The chemical problem at this site on the crossover junction endodeoxyribonuclease RuvC from Chloroflexota is one of mixed character. Tyrosine rings and aliphatic side chains lie close to charged groups and loop backbone, so a binder must cover greasy surface while satisfying its polar neighbours. All structures and binding outcomes described here come from computation, not measurement.

Target sequence: MIGLGNKMRILGVDPGTKILGYCVIDQNNEALQCLTWGVVKGGPSKEVANRLGILYSGLHDIIEEWKPDVLAIEEPFVAPTRGAKSAVTVSQAQSIALLLAVQNEMSIYRYAPTNVKSTVANYGAGSKLQVQHSVRVLLGLGEEEMSEDASDAIAIALCHIYQTRYRQLVERN

The starting design is a helical minibinder of 76 residues: SLEQAIINREMAKTLEIQVALQPKAKARQKIVDLAEPLLDHAREIHAEEPSPETAQVVRDLERIFEAIKETNRRLN

Its first and second helices face the target. Every edit is made in the binder, and each mutant is built from and compared with the running best, initially this starting design.

Q: What happens when Lys13Glu and Gln18Glu are made together in helix 1?

A: The pair is predicted to diminish binding greatly, and no reliable pose emerges. Gln18 had hydrogen-bonded to the backbone of target Leu138 and rested against Leu138 and Leu139, while Lys13 grazed target Glu30. Glutamate cannot donate a hydrogen bond to a backbone carbonyl and may repel Glu30, so either edit could be responsible.

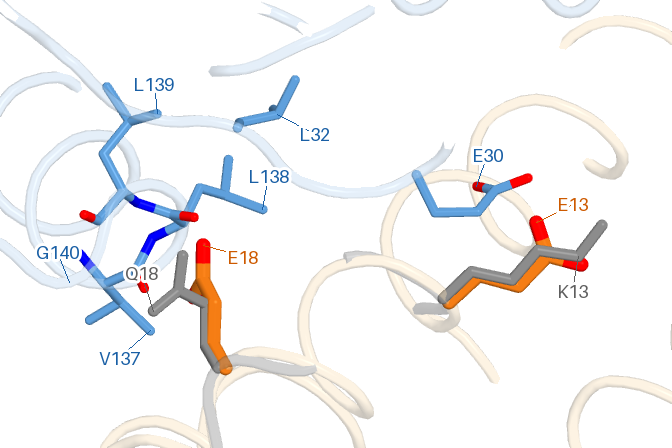
Gln18Glu and Lys13Glu, overlaid on the earlier pose near target Glu30, Leu138 and Leu139, with old side chains gray, new ones orange and target residues blue. Throughout, dashed lines are the polar contacts of just the one model drawn; the description keeps to bonds found in a majority of the models.

Q: How does the combination of Ile7Val and Met11Leu in helix 1 fare?

A: The modelled interaction gets much weaker, with no trustworthy placement of the binder. Ile7 had lain against target Tyr166, and Met11 against target Tyr123, Leu138 and Tyr162. Both replacements are hydrophobic but have less reach, which suggests that shape matters, though their effects cannot be separated.

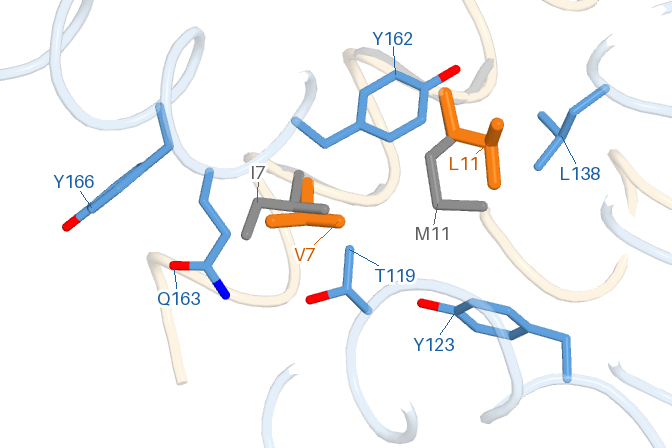
Met11Leu and Ile7Val, overlaid on the earlier pose among target Tyr123, Leu138, Tyr162 and Tyr166.

Q: What does Met11Val do on its own?

A: It is expected to hurt. Valine still touches target Tyr162 but no longer reaches Tyr123 or Leu138, and binder Gln4, Asn8 and Leu15 also lose contacts. Methionine's long, flexible chain probably spans this hydrophobic patch in a way that a short, branched one cannot.

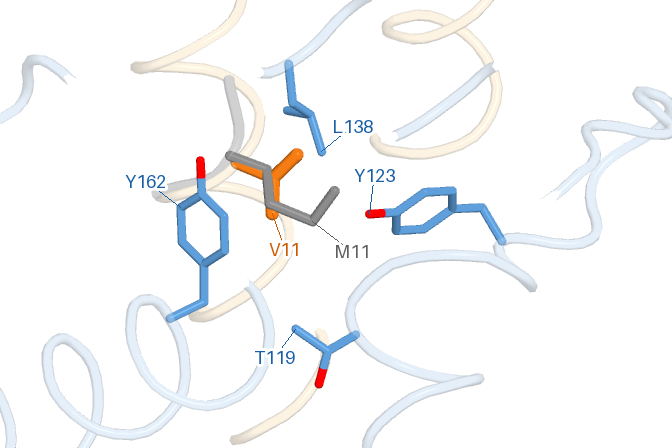
Met11Val with target Tyr123, Leu138 and Tyr162.

Q: What is the effect of Leu15Trp, one turn further along?

A: This mutant is predicted to bind far more weakly and finds no dependable pose. Leu15 had nestled against target Val137 and Leu138, where a large, rigid indole may simply not fit.

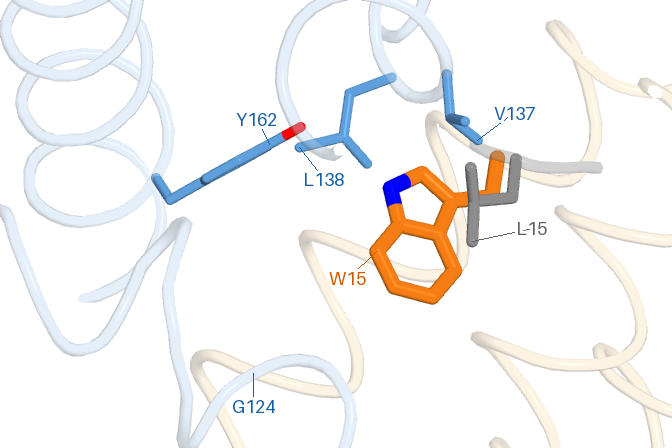
Leu15Trp beside target Val137 and Leu138.

Q: How does the design respond to Arg9Asn in helix 1?

A: The edit is predicted to be neutral and is not kept. Arg9 only brushed target Leu169, and asparagine makes no lasting contact. Binder Gln4 and Asn8 lose interactions with target Tyr123 at no evident cost, suggesting that these are dispensable.

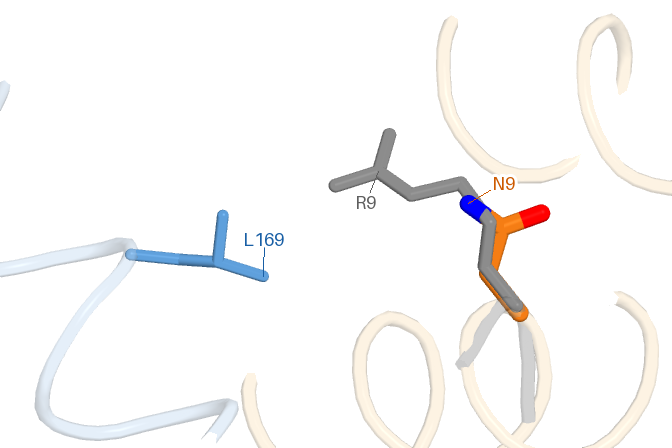
Arg9Asn near target Leu169.

Q: What follows from Glu10Ala at the next position?

A: Binding is predicted to diminish. Glu10 formed a salt bridge with target Arg165 and packed against Tyr162, Arg165 and Leu169, whereas alanine retains only Tyr162. The bridge and packing apparently outweigh any repulsion from nearby target Glu30.

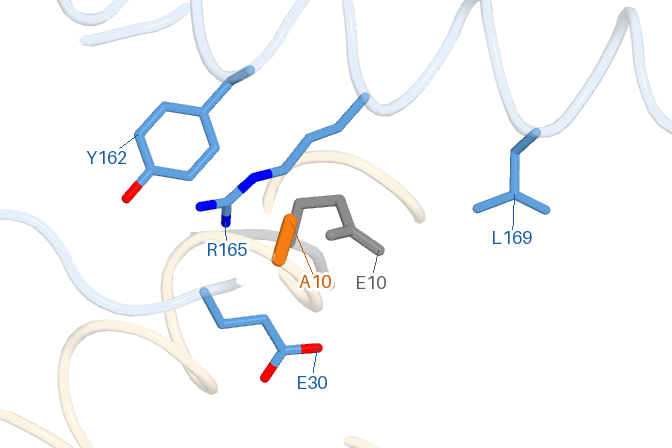
Glu10Ala with target Glu30, Tyr162, Arg165 and Leu169.

Q: What does Leu34Ile do in helix 2?

A: The modelled interaction stays about the same, so the starting design remains the running best. Isoleucine preserves the contact with target Val137 and adds one with His133, while binder Asn8 slips off target Tyr123. Either aliphatic isomer seems adequate here.

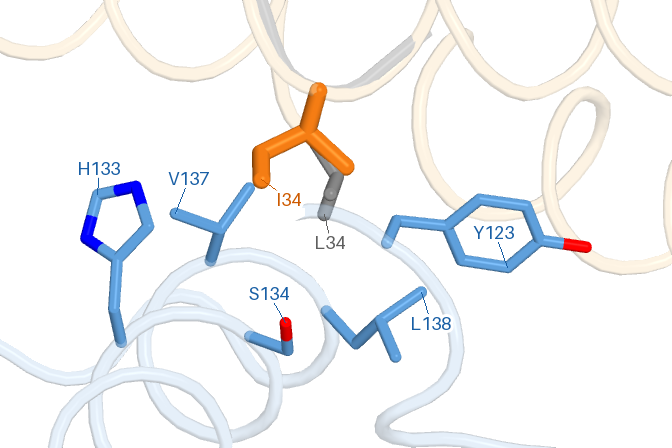
Leu34Ile beside target His133 and Val137.

Q: What comes of pairing Gln18Arg in helix 1 with Glu44Gln in helix 2?

A: Together they are predicted to boost binding greatly, and this mutant becomes the running best. Where glutamine hydrogen-bonded to the backbone of target Leu138, arginine bonds to that of Leu32 and Leu139, and its packing extends to Gly140. A long side chain rich in hydrogen-bond donors is well suited to backbone carbonyls.

Gln44 merely skims target Gly124 and Ala125, where Glu44 had no steady contact. Meanwhile, target Tyr123 trades its contacts with binder Gln4, Asn8 and Met11 for one with Leu34. Arg18 looks the likelier contributor, but neither edit is tested alone.

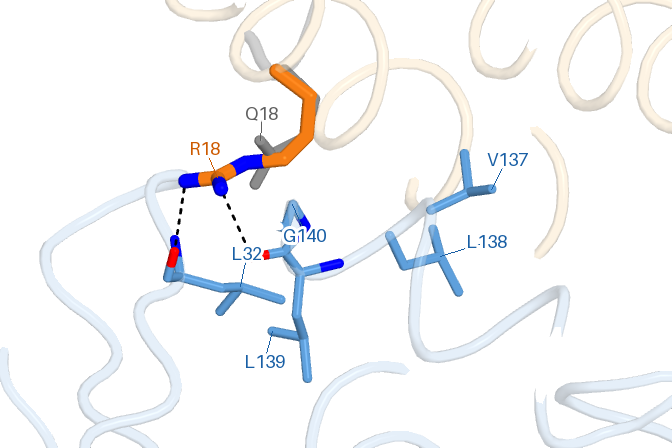
Gln18Arg with target Leu32, Leu138, Leu139 and Gly140.

Q: What about Leu61Thr in helix 3?

A: It is expected to help, and it joins Arg18 and Gln44 in the running best. Neither leucine nor threonine makes steady contact with the target, so the contacts do not explain the gain.

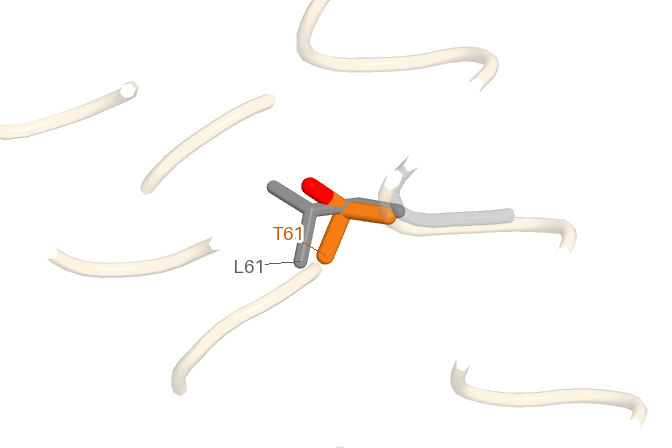
Leu61Thr, with no target residue near enough to be drawn.

Q: How does Ile17Arg in helix 1 compare with the running best?

A: It is predicted to bind about as tightly and is not adopted. Arginine packs against target Glu30, as isoleucine did, and also reaches Ala31. It forms no salt bridge with Glu30, which may be why the added charge brings no benefit.

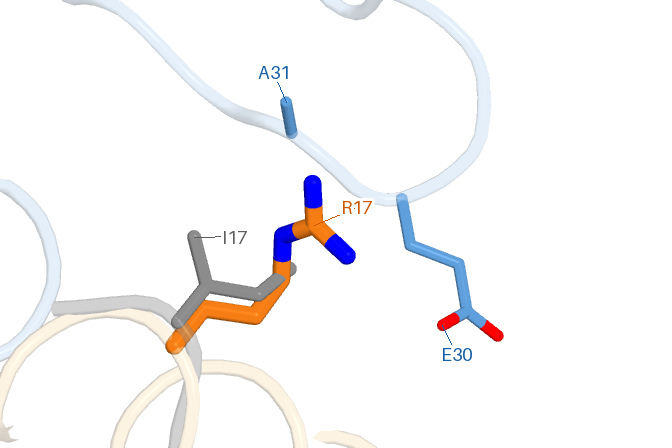
Ile17Arg beside target Glu30 and Ala31.

Q: What is the result of Glu3Lys, near the start of helix 1?

A: This edit is predicted to be strongly deleterious, leaving the binder without a convincing pose. Glu3 had rested on target Tyr166 without a salt bridge, so its contacts offer little explanation. One possibility is that positive charge is less favorable at the amino end of a helix.

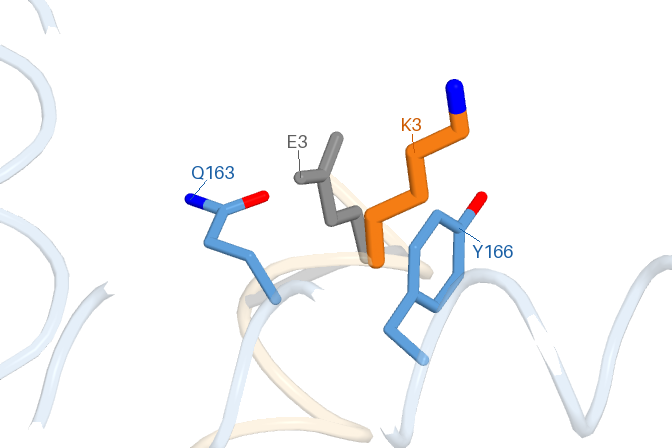
Glu3Lys, overlaid on the earlier pose near target Gln163 and Tyr166.

Q: What happens with Leu15Phe in helix 1?

A: The modelled interaction gets far weaker. The binder shifts, and phenylalanine makes no stable contact in place of leucine's packing on target Val137 and Leu138. Binder Ile7 also leaves target Tyr162, and Lys13 loses the salt bridge it makes with target Glu30 in the running best. Taken with the tryptophan result, this suggests too little room for an aromatic ring.

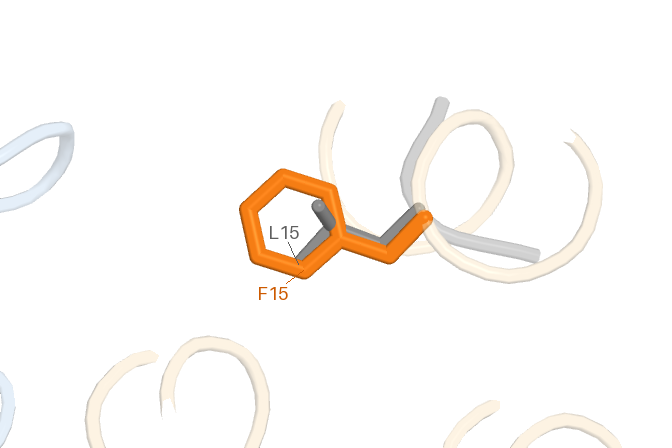
Leu15Phe, with the old binder overlaid on the new pose and no target residue close enough to draw.

Q: How does Glu3Lys fare together with Lys30Asp in helix 2?

A: The combination is expected to hurt badly. Lys3 still lies against target Tyr166, but Asp30 gives up lysine's salt bridge to target Glu143 and only grazes His133 and Val137. The binder's Lys13 salt bridge and Leu15 contact with target Val137 also disappear. Since Glu3Lys alone is predicted to be very damaging, the share due to Lys30Asp is unknown.

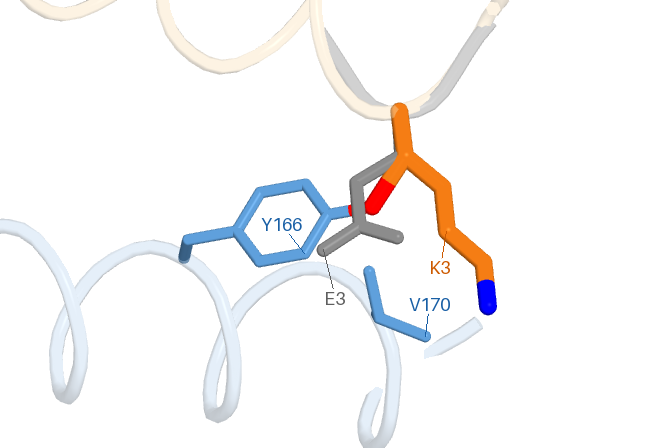
Glu3Lys near target Tyr166 and Val170, with the old binder overlaid on the new pose.

Q: What do Ile6Leu and Arg18Asn do together in helix 1?

A: The mutant is predicted to bind much more weakly. Leu6 keeps isoleucine's contact with target Tyr166. Asn18 hydrogen-bonds to the backbone of target Val137 and Leu138, but loses arginine's bonds to Leu32 and Leu139 and its packing on Leu139 and Gly140. The shorter reach at position 18 is a plausible cause, although Ile6Leu may contribute.

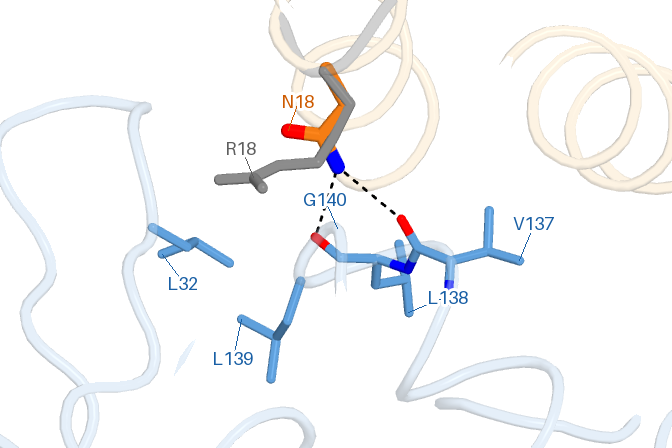
Arg18Asn with target Leu32, Val137, Leu138, Leu139 and Gly140.

Q: What is the outcome of Glu10Pro in helix 1 with Gln44Gly in helix 2?

A: A large drop in binding is predicted, and no credible pose remains. Proline removes the salt bridge to target Arg165 and lacks the backbone NH that a helix needs. Gln44 has no steady target contact in the running best, but glycine could loosen its helix, so both edits are suspect.

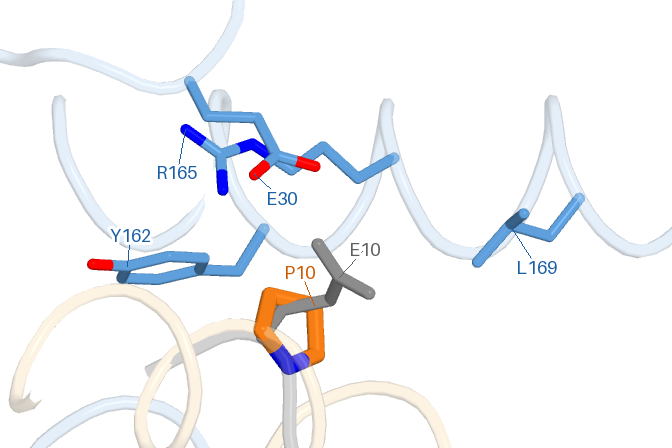
Glu10Pro, overlaid on the earlier pose near target Glu30, Tyr162 and Arg165.

Q: How do Glu10Leu and Lys30Glu behave as a pair?

A: They are predicted to be highly deleterious. The binder moves, neither new residue holds a target contact, and the salt bridges to target Arg165 and Glu143 are gone. Binder Met11 also leaves target Leu138, and Lys13 parts from target Glu30. Lost charge pairing is a likely reason, though it cannot be pinned on either edit.

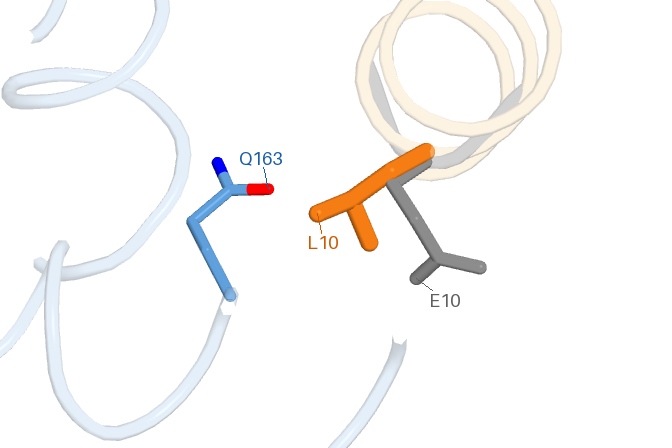
Glu10Leu near target Gln163, with the old binder overlaid on the new pose.

Q: What does Glu10Val do by itself?

A: It is predicted to diminish binding sharply, with no reliable pose. Like alanine, valine cannot pair with target Arg165. Its branching next to the backbone also suits a helix poorly, which may explain the larger loss.

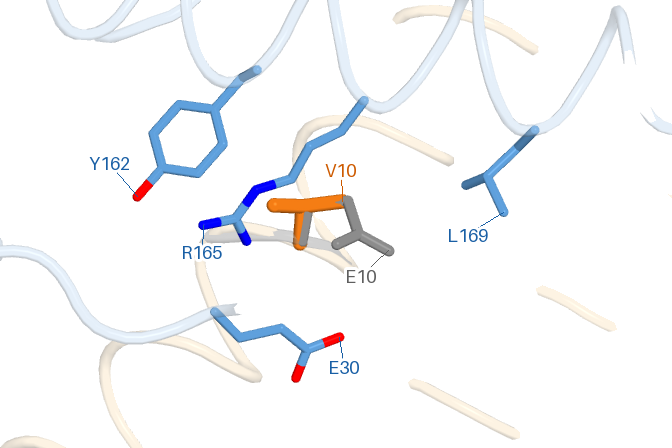
Glu10Val, overlaid on the earlier pose near target Tyr162, Arg165 and Leu169.

Q: What is the effect of Asp40Glu in helix 2?

A: It is expected to make little difference and is not carried forward. The charge is unchanged, and neither side chain engages the target steadily.

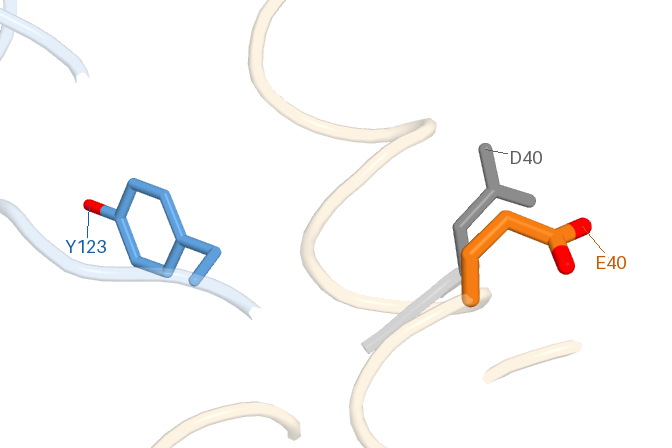
Asp40Glu near target Tyr123.

The best design overall carries Gln18Arg, Glu44Gln and Leu61Thr. It has a confidently modelled interface and is predicted to bind far more tightly than the starting design.

Final sequence: SLEQAIINREMAKTLEIRVALQPKAKARQKIVDLAEPLLDHARQIHAEEPSPETAQVVRDTERIFEAIKETNRRLN

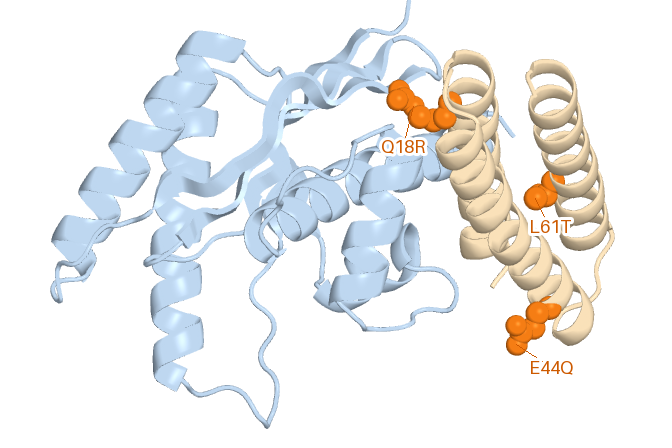
The whole final complex, with the target pale blue, the binder pale orange and side chains that differ from the start as orange spheres.

For this target, the predictions favor a hydrophobic face on helix 1 bordered by well-placed polar groups. Binder position 11 suits a long, flexible methionine against target Leu138 and Tyr162, and position 15 suits leucine against Val137 and Leu138. Position 10 favors glutamate, paired with target Arg165, while position 18 appears to favor a long hydrogen-bond donor such as arginine, reaching the backbone of target Leu32, Leu138 and Leu139.

The predictions also favor keeping Glu3 and Thr61, for reasons the contacts leave unclear. Binder Lys13 and Lys30 pair with target Glu30 and Glu143, and Ile6 and Ile7 add hydrophobic packing, but these positions are edited only in combinations. Positions 9, 17, 34 and 40 tolerate the replacements tried. The edits to avoid are aromatic rings at 15, valine at 11, loss of the acid at 10, lysine at 3 and, less certainly, short or acidic side chains at 18 and acids at 13 or 30.